# Nanobody designs against bacterial shikimate kinase

Target, shikimate kinase: MGRAPFSLHCRGEPLVTRIALVGLPGAGKSTVAKLLARRLGCSSADVDSEIERMAGRSVPEIFDEEGEERFRDLESRALAEAMERSEPIVLSCGGGILGRASNRELLKAHARVVWLKVDPAKAAERLRTPGEVVRPLLRGGPLEERLGTLLEARREGYESAAEAGVDTDGCTPEQVADRIAMILAGTRGPWGRSAS

Starting nanobody (VHH): QVQLVESGGGLVQPGGSLRLSCAASGFTFSERIMSWVRQAPGEGFEWVSSISQGGSIRDGDSAKGRFTTSRDDAKNTLYLQMSNLQPEDTGVYYCATIYRSPSGFLDVSWGQGTQVTVSS

The predicted pose of the binder on its target:
Amino acid sequence: MGRAPFSLHCRGEPLVTRIALVGLPGAGKSTVAKLLARRLGCSSADVDSEIERMAGRSVPEIFDEEGEERFRDLESRALAEAMERSEPIVLSCGGGILGRASNRELLKAHARVVWLKVDPAKAAERLRTPGEVVRPLLRGGPLEERLGTLLEARREGYESAAEAGVDTDGCTPEQVADRIAMILAGTRGPWGRSAS
Amino acid sequence: QVQLVESGGGLVQPGGSLRLSCAASGFTFSERIMSWVRQAPGEGFEWVSSISQGGSIRDGDSAKGRFTTSRDDAKNTLYLQMSNLQPEDTGVYYCATIYRSPSGFLDVSWGQGTQVTVSS
């Protein structure tokens, strides 16, 4: 919460209009997205929440009743809609969003991608919070082991898509958001990768 | 080991001037993007300016027209000349370097900061 204006824009230069946070379930993407959006003076959105709004049902219900492919179709549509908006936004993306080439291409063309890195054991610890809904792809085994398997399957995608990777294990969500903001501000324009 | 040490902060009256310095070591200074950021009490970080390896400067809104960023690669030193300081400029000023890690990721290191207080 800023008491004075906080801005990451420079007059006459394009600002990053879209930031996408990617990474495993339990990395803190939704919390960090909200904090980062506050620091940037823009909105945040959670792609899974948009999918649920579009479908009128929860992510587990979509998986169980319509299958993963239908979920991925909705995910791609929600992402495409987010990339068409003109106003700045910080997106919290589902852990599997980079599985489709079309999603990777949209993010590369329209967003700055940041990987929130988390150790599977710490992610598992966060996801065991009472009341948490077990994610469909994490069913069928010990949570830490399943997260490790997902990370192995997805690591190359995160590494390839992201311009920055921020370790969350030793940081508060506020520290993670501050680090991301500093990286994005310092690399705008001729030095860094923009959404162009 | 990367080290960034800011200095030159202090107490100044409104309308006054300060020159901040950042002594850098542990990396090839001339190959790095260097930045100034600040943090007011109880607030998040605000980007002040950046200067590229080639000396191109980008200023944040708060710095435009009042602050001048420069670098001296021979001395491994980054500078921020601040003029017409106002109470809103009070905060801790940090020197930061943006680099690309061996994995290809952008990352940032920063120093401990130097306090600037603008008060009558």

The site centred on the target helix spanning D178 to T187 and a neighbouring patch formed by W115, K117, E159 and A162 to G165. The starting nanobody met this surface with CDR3 and framework residues, while CDR1 and CDR2 reached the target's C-terminal tail around W191.

All structures and effects described here were predicted by models, and none was checked by experiment. Numbering runs sequentially along each chain rather than following an antibody scheme, and every substitution is in the binder.

## 1. S52→D and L106→T

In CDR2, S52 rested against target W191. In CDR3, L106 touched T187 and shared a backbone hydrogen bond with E163. The design ranked about level with the start and was not kept. In a shifted pose, D52 had no lasting contact, while T106 added a backbone bond to target G165, so gains and losses may have cancelled.

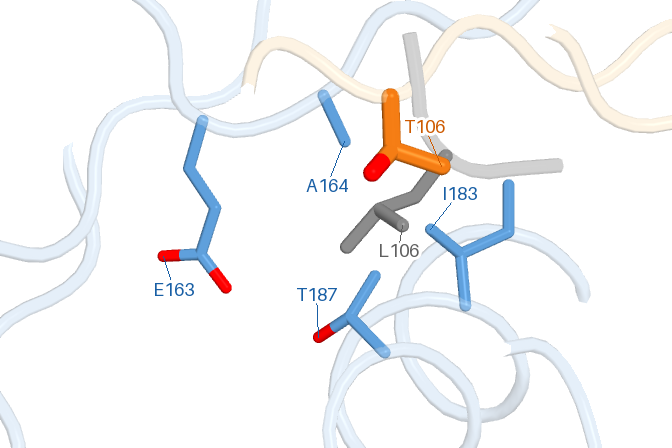
L106→T near target E163, A164, I183 and T187, with the old side chain gray, the new one orange and target residues blue. Throughout, dashed lines are the polar contacts of just the one model drawn; the discussion ignores those that don't recur across predictions.

## 2. S50→N and D107→S

S50 in CDR2 lay against target W191, and D107 in CDR3 formed a salt bridge with R179. The predicted effect was neutral, leaving the start as the current lead. N50 only grazed W191. New hydrogen bonds, from S107 to target K117 and from binder Q39 to D178, may have offset the lost bridge.

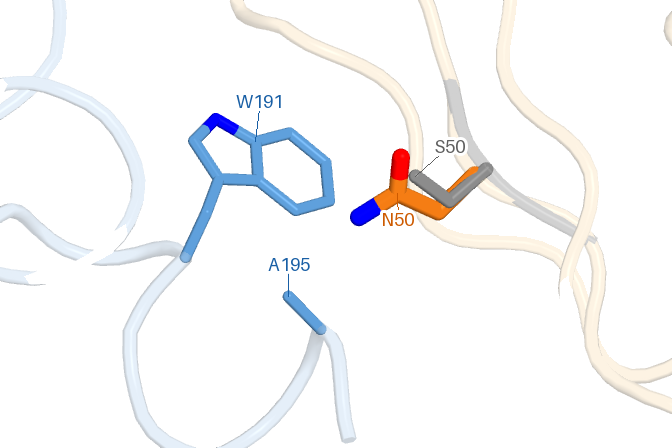
S50→N near target W191 and A195, with the old binder overlaid on the new pose.

## 3. S56→I and R58→S

Both positions lie in CDR2, where S56 skimmed target W191 and R58 lay along R188 to W191. This design ranked worse and could not be placed reliably on the target. Lost tail contacts or the added hydrophobic bulk could be responsible, but neither was tested alone.

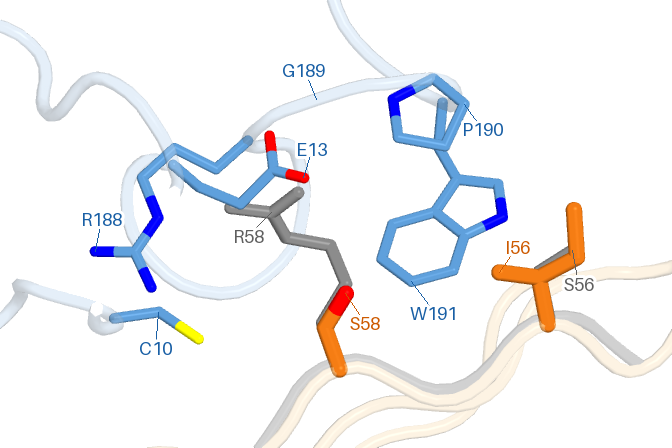
S56→I and R58→S overlaid on the earlier pose, near target C10, E13 and R188 to W191.

## 4. I98→V and L106→H

I98 in CDR3 sat against target I183, G186 and T187, while L106 contacted E163 and T187. The predicted effect was negative, and no dependable pose emerged. Valine may have covered too little of the helix, or the histidine ring may have fitted poorly.

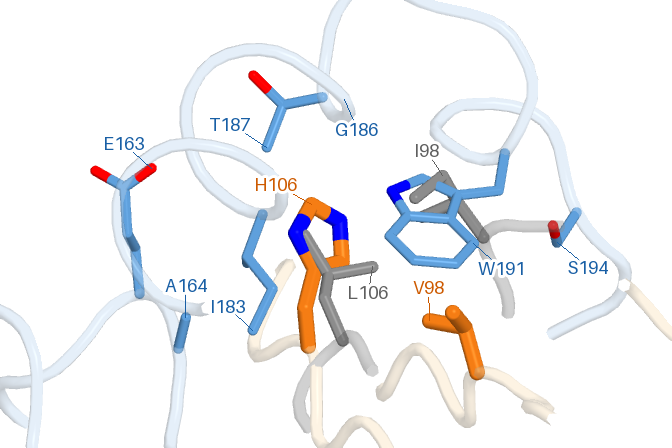
I98→V and L106→H near target E163, I183, G186 and T187.

## 5. I33→R and R58→E

I33 in CDR1 touched target W191, and R58 ran along the same tail. The modelled interface improved, and this design became the current lead.

Neither new residue held a consistent contact. Instead the pose shifted, bringing framework F45 against target A181 and Y94 against M182. Loosening the hold on the tail may have let the framework settle onto the helix, though neither substitution can be credited alone.

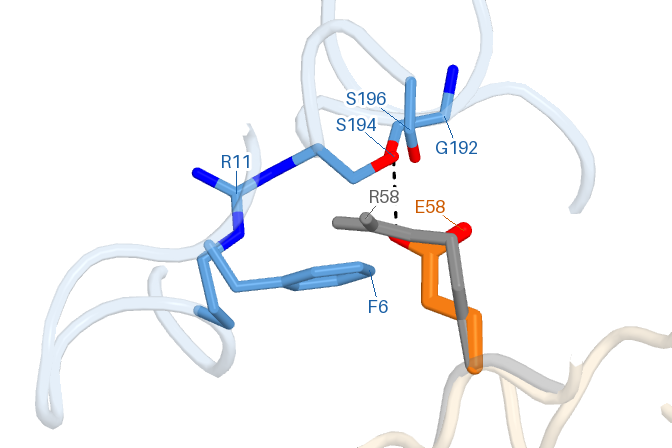
R58→E with target F6, R11, G192, S194 and S196, the old binder overlaid on the new pose.

## 6. L106→P and D107→L

In the current lead, L106 bonded to the backbone of target E163 and touched I183, while D107 paired with R179. The design ranked far worse, with no trustworthy pose. Proline lacks a backbone NH and restricts the loop, and leucine cannot form a salt bridge, so either could have disrupted CDR3 binding in the model.

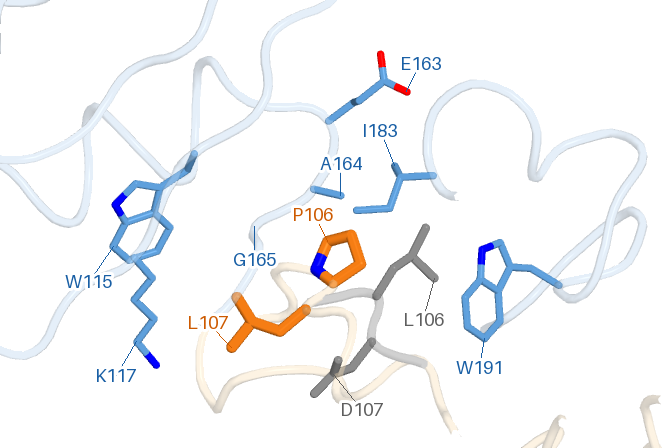
L106→P and D107→L near target W115, K117, E163 to G165 and I183.

## 7. E58→S and F105→M

E58 had no stable partner, whereas F105 in CDR3 occupied the patch formed by target W115, E159, A162, A164 and G165. The modelled interface deteriorated. M105 retained those neighbours and added E163, but in the shifted pose binder F45 lost A181 and V108 lost M182. Poorer helix packing is a plausible cause.

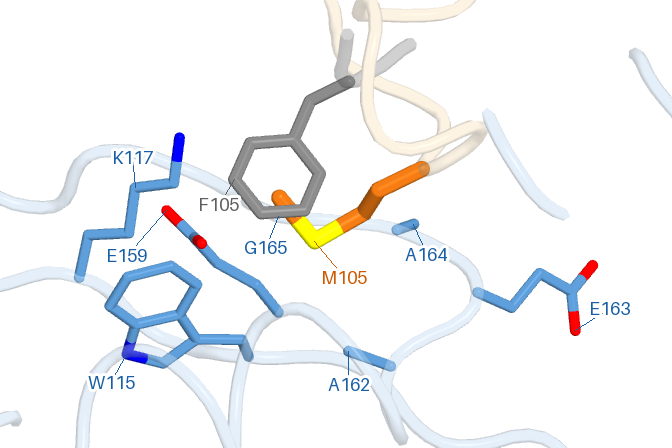
F105→M among target W115, E159 and A162 to G165.

## 8. E58→S and V108→Y

The same CDR2 substitution was paired with one at V108, a CDR3 residue that nestled among target R179, M182 and I183 and hydrogen-bonded to R179 through its backbone. The predicted effect was strongly negative, and the pose was uncertain. Tyrosine was probably too large here, although S58 may have contributed.

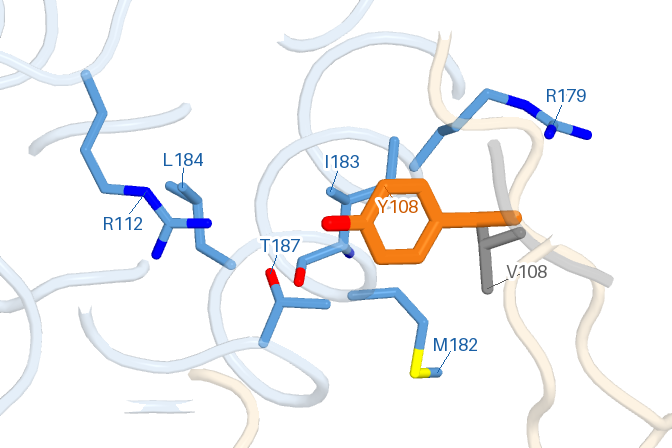
V108→Y overlaid on the earlier pose, near target R179, M182, I183 and T187.

## 9. L106→Y

This single substitution replaced the leucine lying against target E163 and I183. It ranked far worse. Y106 kept the backbone bond to E163 but exchanged its packing partners for T187, and binder V108 lost M182. The rigid ring may have pushed CDR3 out of its seat on the helix.

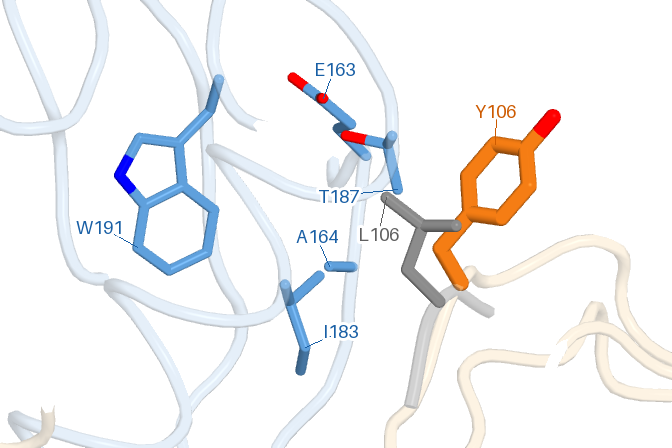
L106→Y near target E163, A164, I183 and T187.

## 10. F105→L and L106→R

F105 filled the patch beside target W115, and L106 contacted E163 and I183. The predicted effect was positive, making this the current lead.

L105 kept the phenylalanine's neighbours and added E163. R106 bonded to the backbones of both E163 and G165, formed a salt bridge with E163 and touched A164, I183 and T187, although binder V108 lost its bond to R179. A flexible, positive side chain plausibly suits this acidic spot, but the gain belongs to the pair.

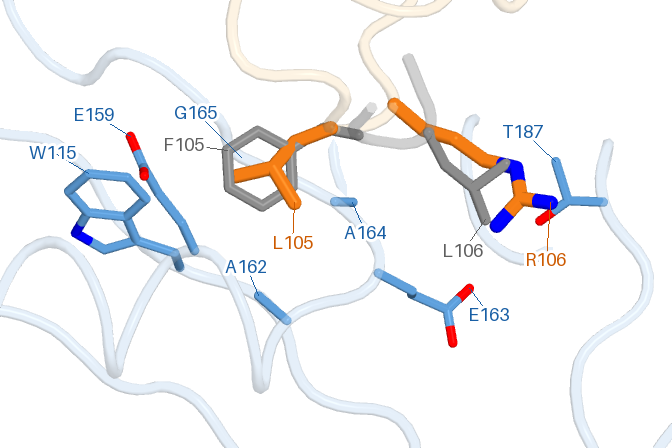
F105→L and L106→R among target W115, E159, A162 to G165 and T187.

## 11. S35→G and D107→N

S35 in CDR1 made no regular contact, and D107 still paired with target R179. The modelled interface deteriorated sharply. N107 merely brushed G165 and I183, the bridge from binder R106 to E163 also vanished, and several binder residues moved against W191. Losing the charge without a replacement bond like that in design 2 probably mattered, though glycine may also have loosened the fold.

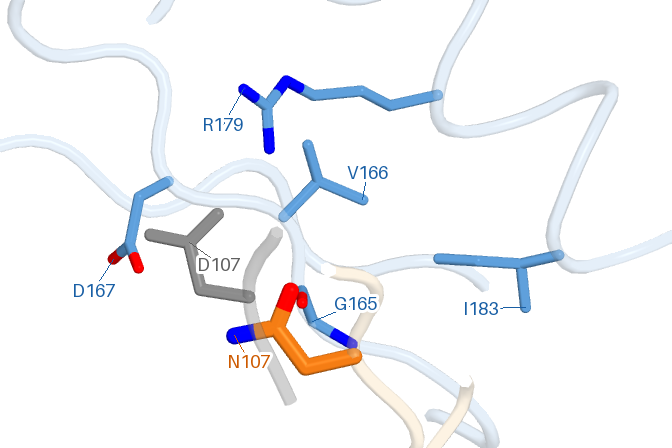
D107→N near target G165, D167, R179 and I183.

## 12. S103→A and R106→F

S103 in CDR3 lightly touched target K117 and E159, while R106 made backbone bonds to E163 and G165 and a salt bridge with E163. The design ranked worse. F106 preserved the backbone bonds but lost the bridge and I183, and binder Y94 left M182. This suggests that the backbone bonds alone were not enough, although A103 may share the blame.

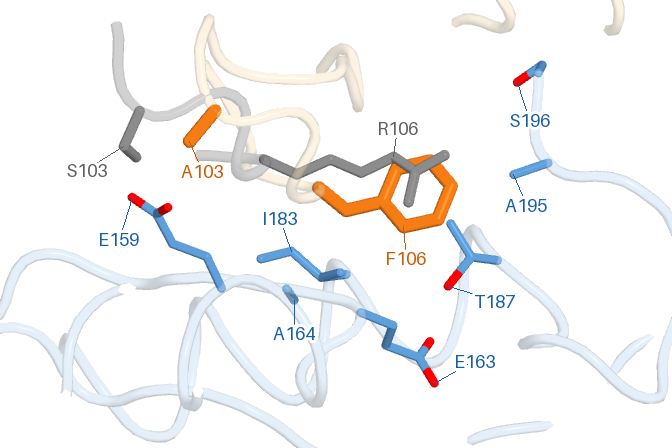
S103→A and R106→F near target E159, E163, A164, I183 and T187.

## 13. S103→I

Here the serine at the edge of target K117 and E159 was changed alone. The predicted effect was strongly negative. I103 still only grazed E159, and binder W47 and E58 picked up P190. These contacts do not explain the drop, though a β-branched side chain might strain the CDR3 loop.

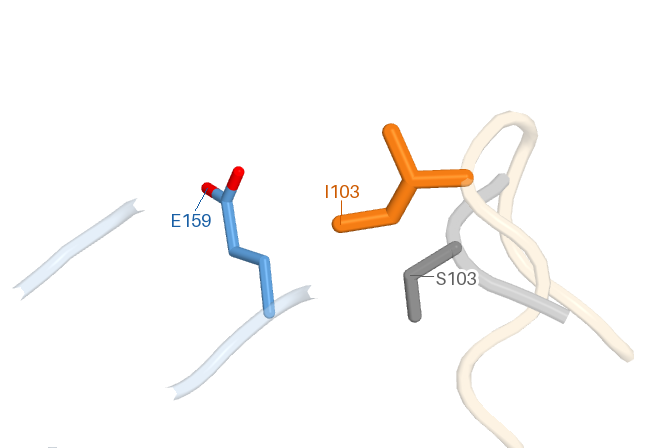
S103→I beside target E159, with the old binder overlaid on the new pose.

## 14. I98→F

I98 lay against target I183, G186 and T187. With this one substitution the modelled interface improved, and the design became the current lead. F98 kept I183 and G186 and reached M182 in place of T187, while binder R106 gained packing against E163. The broad ring probably covered the hydrophobic helix face better, helped by the absence of a side chain at G186.

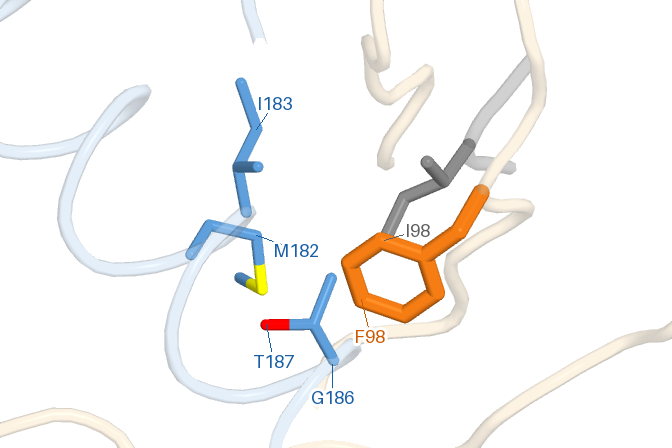
I98→F near target M182, I183, G186 and T187.

## 15. Q53→E and S103→K

Q53 in CDR2 had no persistent contact, and S103 just reached target E159. The ranking was essentially unchanged, so the current lead stayed. E53 found no partner, and K103 lay against E159 without forming a salt bridge, which may explain the lack of gain.

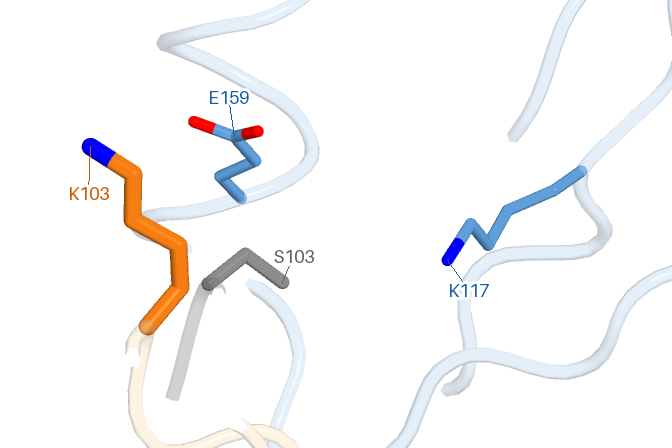
S103→K near target K117 and E159.

## The final design

Design 14 was the best overall, carrying I33→R, R58→E, I98→F, F105→L and L106→R. It ranked far better than the start, and its interface was predicted with confidence.

Final sequence: QVQLVESGGGLVQPGGSLRLSCAASGFTFSERRMSWVRQAPGEGFEWVSSISQGGSIEDGDSAKGRFTTSRDDAKNTLYLQMSNLQPEDTGVYYCATFYRSPSGLRDVSWGQGTQVTVSS

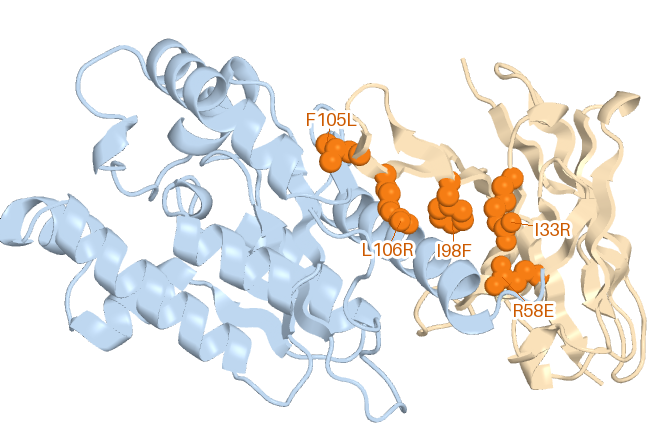
The final complex, with the target pale blue, the binder pale orange and side chains that differ from the start as orange spheres.

## What this target wants

The predictions favor hydrophobic cover for the target helix. Binder V37, F45, Y94, F98, V108 and W110 all converged on M182, with F98 and V108 also covering I183. An aromatic ring suited position 98, whereas 108 appeared to need a compact side chain. The final interface did not rely on the W191 tail.

Beside the helix, the models favor leucine at 105 against target W115, together with arginine at 106, whose backbone bonded to E163 and G165. Its salt bridge with E163 was not evident in the final model. Aspartate at 107, paired with target R179, is worth retaining.

The predictions argue against aromatic residues or proline at 106, tyrosine at 108, isoleucine at 103, and removing the charge at 107 without compensation. Every design with serine at 58 also ranked worse. Of these warnings, only Y106 and I103 rest on single substitutions.